Student: The target is a cell wall protein from Dothideomycetes.

Target sequence: MKILAILFIAGTAFAFPAPTQGTQKPNCSAQQVQQLSDGIQANLDIQKQELQGVLSLQQLVHAANNSTQNAGNATSTNSCTPSEAQAQAEGEFVSEQKKVLDIQTKGIQIRAENQKIAAQLNSPAASGLAVVAMAQVLEMMQVQMLKGGGNNDVKLLNMLVKEVNDGTKQNEMNKMAAESQQCEANQ

Starting minibinder sequence: NESEEAAEIYKEEAGLMKEMQKFMEKLLEDDDDDDDDDDDDEEELRHFIRYMARKDLNLWQRLFRLLAR

Predicted complex (target, then binder):
Amino acid sequence: MKILAILFIAGTAFAFPAPTQGTQKPNCSAQQVQQLSDGIQANLDIQKQELQGVLSLQQLVHAANNSTQNAGNATSTNSCTPSEAQAQAEGEFVSEQKKVLDIQTKGIQIRAENQKIAAQLNSPAASGLAVVAMAQVLEMMQVQMLKGGGNNDVKLLNMLVKEVNDGTKQNEMNKMAAESQQCEANQ
Amino acid sequence: NESEEAAEIYKEEAGLMKEMQKFMEKLLEDDDDDDDDDDDDEEELRHFIRYMARKDLNLWQRLFRLLAR
């Protein structure tokens, strides 16, 4: 499966609303403002899980890189079952990678729903939600590109940690912006 | 007509995804000097993401107005 095809489908399918949605004019109610705030909070909760998954992948890559260095300098990994230990480590990485991709998919779905609600409200969070949307596409690409070791993985994971933290800060600002909206007259 | 307009919007969205992919390839391509300063790369990444977000929001708003008719 090619990374390009996955990212193209994910970006198109999740970044944009379904064509049959949003046929009503925007209206503003305190209930919808609260719904948007709750949706952004749900995305913040997912981002905590994403960060934990990215940090776990970082540890797995670090361990894999150390095992490769030790195999070159010492023979302890080559003594009994080096191929079994390596296969187990690779299986753990692929399992964790899939888990992070699933978490990211949930985050994309929640963010897309938040964008629909924000459009219905003409919410001040709309521009910040678009920032989260593009960051999520990039982050998913980066997780998909991981190999389970090597210098490129280290670079990708360092970027991912910073990007997830930045996206969390952006969603905190998005939540505050959403909650600042006054839907009643005289506001 | 509306189906042609929607198809153009989706085509522009696919173009944005190609831009994202090319940017990512550049970030990985040339980092022999990455011990020096990742701050410039980080700032460039933030600017690129905001640029992409403005374009994507514009496409999204055009699509939303089209579907609301």
């Amino acid at each position: 499966m090619k990374i390009l095809a996955i990212l193209f489908i994910a970006g198109t399918a999740f970044a944009f609303p379904a064509p049959t949605q949003g046929t009503q004019k925007p209206n503003c109610s305190a209930q919808q403002v609260q719904q948007l705030s709750d949706g952004i909070q749900a995305n913040l909760d997912i981002q905590k899980q994403e960060l934990q998954g990215v940090l776990s992948l970082q540890q797995l890559v670090h361990a894999a890189n150390n095992s490769t260095q030790n195999a070159g300098n010492a023979t302890s990994t080559n003594s009994c079952t080096p191929s079994e230990a390596q296969a187990q480590a690779e299986g753990e990485f692929v399992s964790e990678q899939k888990k992070v991709l699933d978490i990211q998919t949930k985050g994309i779905q929640i963010r897309a729903e938040n964008q629909k609600i924000a459009a219905q409200l003409n919410s001040p969070a709309a521009s910040g939600l678009a920032v989260v949307a593009m960051a999520q596409v990039l982050e998913m690409m980066q997780v998909q590109m991981l190999k389970g070791g090597g210098n490129n993985d280290v670079k990708l994971l360092n970027m991912l940690v910073k990007e997830v933290n930045d996206g969390t800060k952006q969603n905190e600002m998005n939540k505050m912006a959403a909650e600042s909206q006054q839907c009643e007259a005289n506001q | 007509n509306e189906s042609e307009e929607a198809a153009e919007i989706y085509k522009e969205e696919a173009g944005l995804m190609k831009e994202m992919q090319k940017f990512m390839e550049k970030l990985l391509e040339d980092d022999d000097d990455d011990d020096d300063d990742d701050d410039d790369d980080e700032e460039e990444l933030r600017h690129f993401i905001r640029y992409m977000a403005r374009k994507d929001l514009n496409l999204w708003q055009r699509l939303f107005r089209l579907l609301a008719r």

Tutor: All structures and outcomes here are computed, not measured, so real binding may differ.

Student: Binder Met20, in helix 1, rests against target Met134, Val137, Leu138 and Met141. What does p.Met20Pro do?

Tutor: Predicted affinity decreases sharply, and the starting design remains the baseline. The mutant cannot be placed reliably on the target. Proline probably disturbs the helix while also removing a long side chain from a hydrophobic patch.

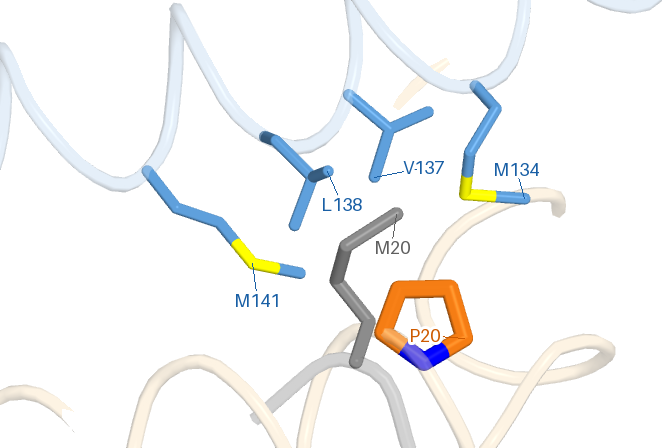
The p.Met20Pro site, with the old side chain gray, the new one orange, and target Met134, Val137, Leu138 and Met141 blue. The close-ups each come from a single predicted structure, whose polar contacts are dashed; a bond that most other predictions lack is treated as absent in the text.

Student: In helix 2, binder Glu42 forms a salt bridge with target Lys162 and lies near target Asp166. What about p.Glu42Met?

Tutor: This is a far better predicted binder and becomes the baseline. Met42 lies against target Met159 and Lys162, and binder Leu27 gains a backbone hydrogen bond to target Lys155. Added nonpolar contact and relief of the repulsion from Asp166 likely outweigh the lost salt bridge.

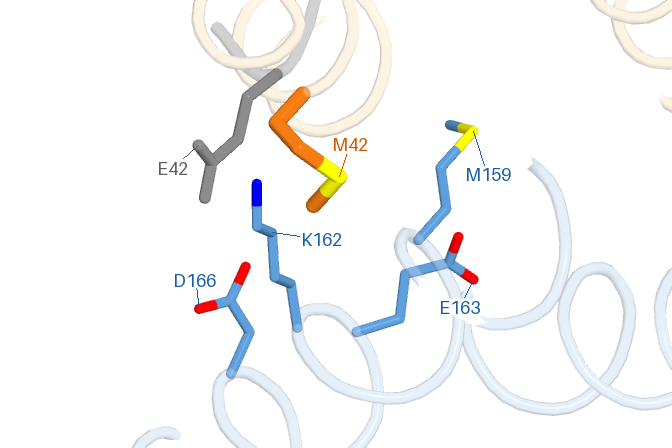
The replacement p.Glu42Met beside target Met159, Lys162, Glu163 and Asp166.

Student: Binder Leu28, in helix 1, touches target Met145 and Leu156. How does p.Leu28Arg fare?

Tutor: The predicted effect is strongly negative, with no dependable bound arrangement. These nonpolar neighbours presumably suit leucine much better than a charged group that needs water or a polar partner.

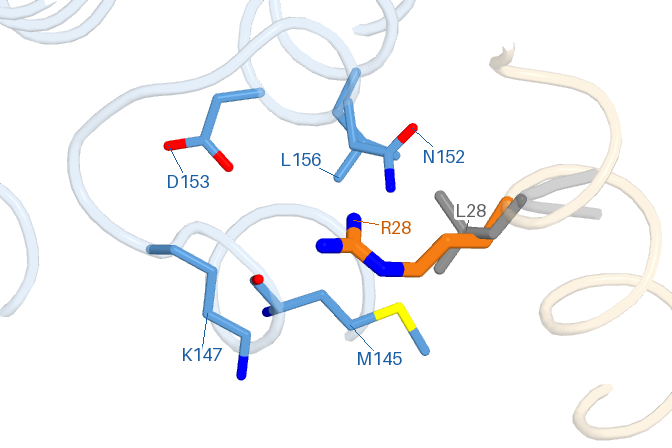
The p.Leu28Arg mutant overlaid on the baseline pose, with target Met145, Lys147, Asn152, Asp153 and Leu156.

Student: On the same helix, binder Met24 meets target Leu138, Gln142 and Met145. What follows from p.Met24Phe?

Tutor: Predicted affinity decreases greatly, and the binder's placement becomes uncertain. Both residues are hydrophobic, so shape may be the issue: methionine can bend into spaces that a rigid ring cannot.

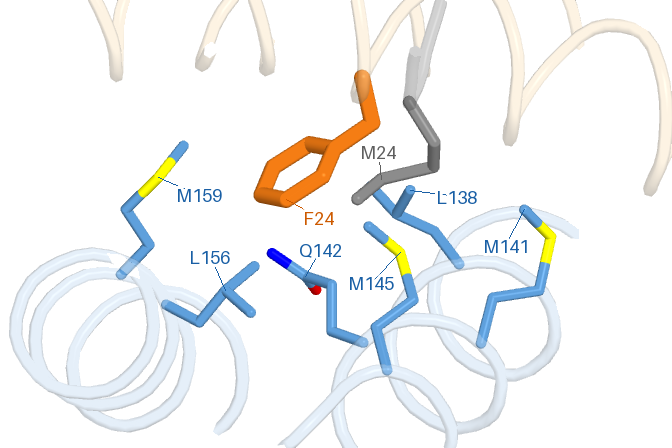
The replacement p.Met24Phe among target Leu138, Met141, Gln142, Met145, Leu156 and Met159.

Student: Back at binder Met20, on the target patch running from Met134 to Met141, what happens with p.Met20Asn?

Tutor: It is a much poorer predicted binder. The binder shifts, and Asn20 keeps only the contact with target Leu138. A short, polar amide seems ill suited to covering this greasy surface.

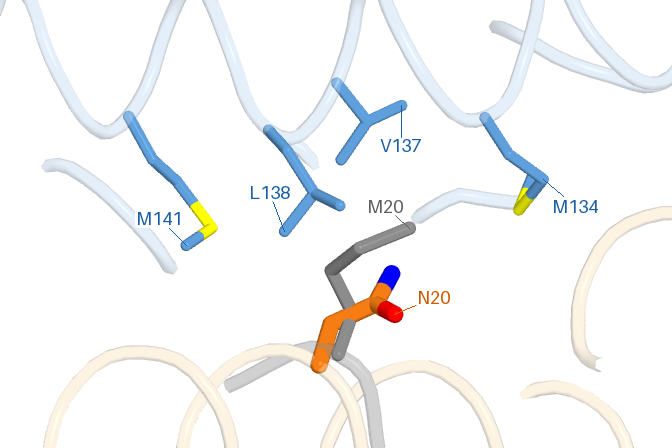
The replacement p.Met20Asn facing target Met134, Val137, Leu138 and Met141.

Student: Binder Asp30 sits in the loop between the helices, without a consistent target contact. And p.Asp30Trp?

Tutor: The predicted effect is negative, and large. Trp30 only grazes target Lys155, which loses its hydrogen bond to the backbone of binder Leu27 and its salt bridge with binder Asp41. The bulky ring may rearrange the loop and unsettle these nearby interactions.

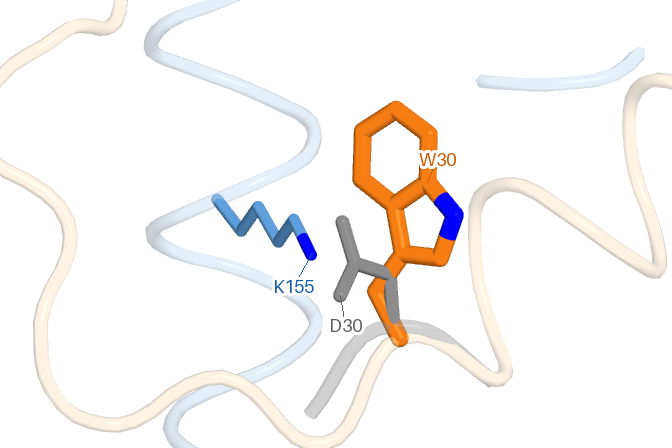
The replacement p.Asp30Trp with target Lys155.

Student: Binder Ala53, in helix 2, sits against target Ala130 and Val131. What does p.Ala53Tyr give?

Tutor: A far poorer predicted binder, for which no trustworthy complex emerges. The helices probably approach too closely here to admit an aromatic ring.

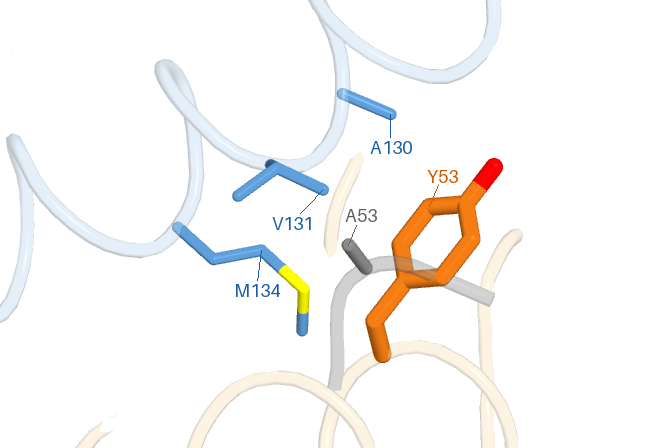
The replacement p.Ala53Tyr opposite target Ala130, Val131 and Met134.

Student: Further along helix 2, binder Leu59 lightly brushes target Phe16. How about p.Leu59Ile?

Tutor: Predicted affinity decreases steeply. Ile59 has no lasting target contact, the binder moves, and its Leu57 and Phe64 lose touch with target Ser127 and Ala119, respectively. Branching next to the backbone may perturb the helix, but the small original contact does not explain so large an effect.

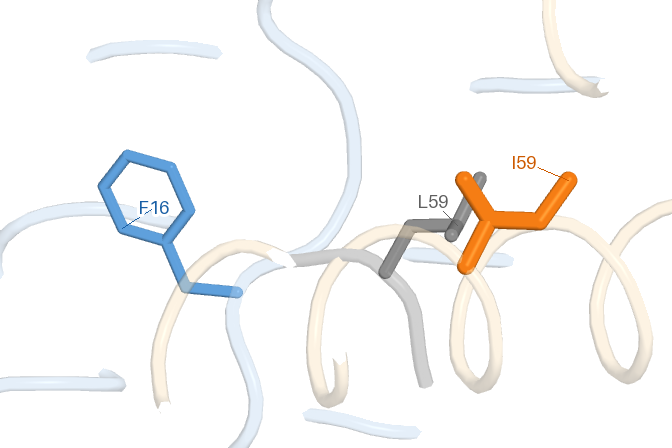
The replacement p.Leu59Ile with target Phe16.

Student: Near the end of helix 2, binder Leu67 just reaches target Thr23 in the baseline. What comes of p.Leu67Glu?

Tutor: The predicted effect is negative. Glu67 contacts target Pro19 and hydrogen-bonds to the backbone of target Thr20, but binder Met24 parts from target Met145, and binder Ile49 from target Met134. The gain at the edge apparently fails to repay the lost central packing.

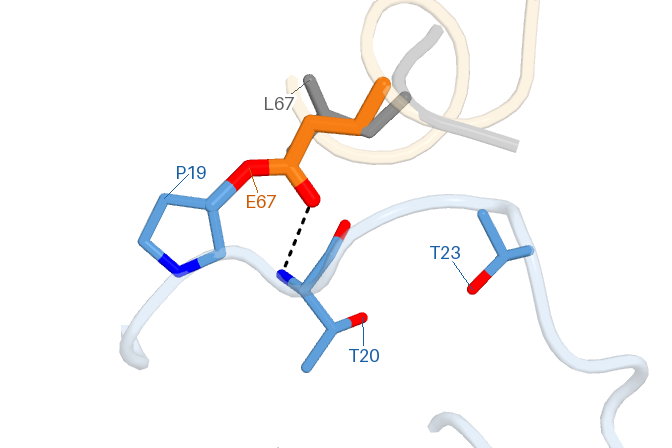
The replacement p.Leu67Glu near target Pro19, Thr20 and Thr23.

Student: Binder Leu45, in helix 2, leans on target Leu138 and Glu163. What is expected for p.Leu45Phe?

Tutor: A large decrease in predicted affinity, with the binding mode left unresolved. As at binder position 24, a broad ring may not fit where an aliphatic side chain does.

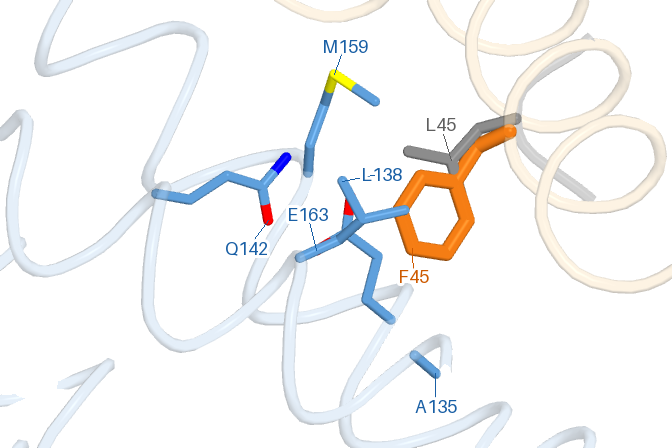
The replacement p.Leu45Phe among target Ala135, Leu138, Gln142, Met159 and Glu163.

Student: Binder Phe64, late in helix 2, contacts target Ala119. What does p.Phe64His do?

Tutor: Predicted affinity is essentially unchanged, and the baseline keeps phenylalanine. His64 makes no persistent target contact, which suggests that touching Ala119 contributes little in itself.

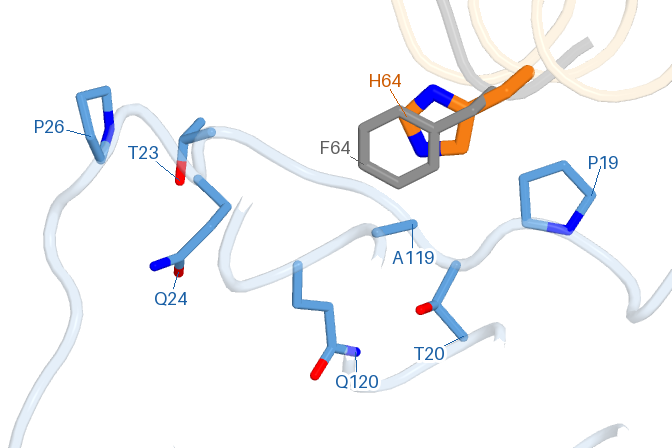
The replacement p.Phe64His with target Pro19, Thr20, Thr23, Gln24, Pro26, Ala119 and Gln120.

Student: What about p.Met20Val, where the binder's methionine spans target Met134, Val137, Leu138 and Met141?

Tutor: That mutant is a much poorer predicted binder. Val20 retains only target Leu138 and Met141, and binder Ile49 loses target Met134. Valine is nonpolar but short, so together with proline and asparagine it suggests that this position needs reach as well as hydrophobicity.

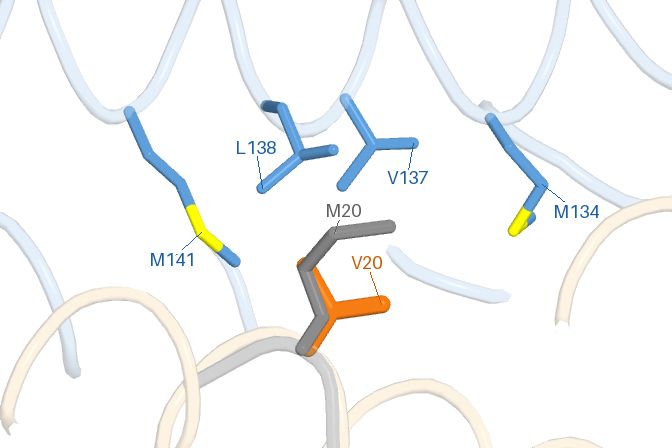
The replacement p.Met20Val facing target Met134, Val137, Leu138 and Met141.

Student: Returning to binder Phe64 and its contact with target Ala119, how does p.Phe64Lys compare with the baseline?

Tutor: Predicted affinity decreases. Lys64 only skims Ala119. Since histidine gives up that contact without a clear cost, lost packing alone is no explanation. Lysine's charge or its flexibility may be less welcome than a ring.

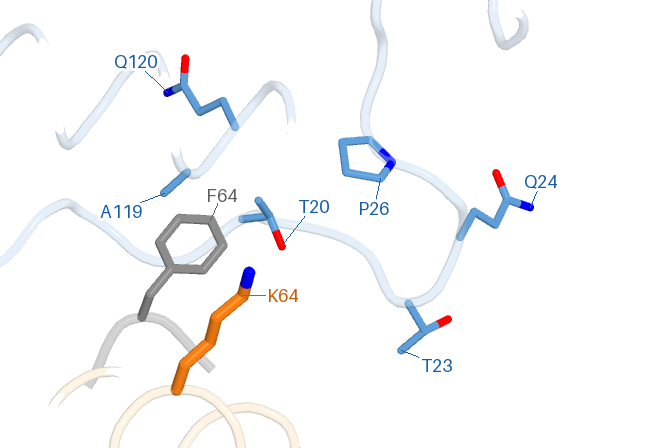
The replacement p.Phe64Lys with target Thr20, Thr23, Gln24, Pro26, Ala119 and Gln120.

Student: Binder Asp56, midway along helix 2, touches target Met134. What happens with p.Asp56His?

Tutor: Predicted affinity increases, and this mutant becomes the baseline. His56 keeps Met134, adds target Ala15, Phe16 and Ala130, and hydrogen-bonds to target Gln115. A largely neutral ring likely suits these nonpolar surroundings better than a carboxylate, while still offering a polar partner.

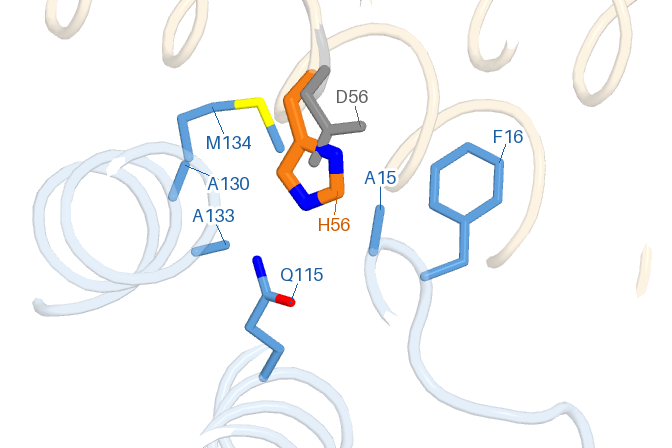
The replacement p.Asp56His among target Ala15, Phe16, Gln115, Ala130, Ala133 and Met134.

Student: And p.Ala53Ile, at the binder alanine that meets target Ala130 and Val131?

Tutor: The predicted effect is strongly negative, and the mutant finds no convincing position on the target. Isoleucine, like tyrosine, probably takes up more room than this close approach allows.

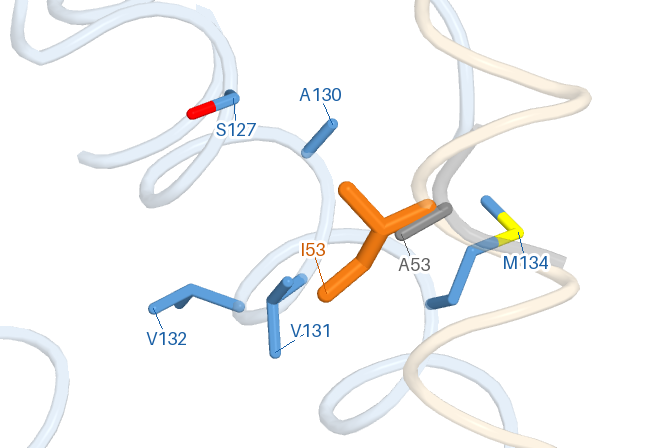
The p.Ala53Ile mutant overlaid on the baseline pose, with target Ser127, Ala130, Val131, Val132 and Met134.

Student: Which design comes out best overall?

Tutor: The one carrying p.Glu42Met and p.Asp56His, a far better predicted binder than the start, with a confidently modelled interface.

Its sequence: NESEEAAEIYKEEAGLMKEMQKFMEKLLEDDDDDDDDDDDDMEELRHFIRYMARKHLNLWQRLFRLLAR

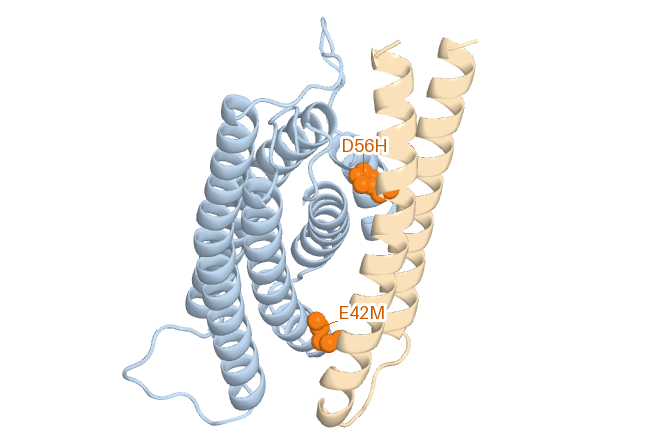
The whole final complex, with the target pale blue, the binder pale orange, and binder Met42 and His56 as orange spheres.

Student: So what does this target want from a binder?

Tutor: The predictions favor well-fitted nonpolar side chains along the target's helices. On binder helix 1, that means long, flexible Met20 and Met24 over the target stretch from Met134 to Met145, and Leu28 against target Met145 and Leu156. On helix 2, it means aliphatic Leu45 and a small Ala53. Methionine is preferred to glutamate at binder position 42, near target Asp166, and a hydrogen-bonding histidine to aspartate at 56.

In the final model, binder Ile49 also joins the central packing, binder Ile9, Tyr10, Trp60 and Leu63 help surround target Phe16, and binder Asp39, Asp41 and Arg46 form salt bridges with target Lys162, Lys155 and Asp166, respectively. No mutant tests those positions directly.

The predictions also favor keeping binder Asp30, Leu59 and Leu67, while position 64 accepts phenylalanine or histidine better than lysine. They argue against proline or shorter side chains at 20, phenylalanine at 24 or 45, arginine at 28, and added bulk at 53.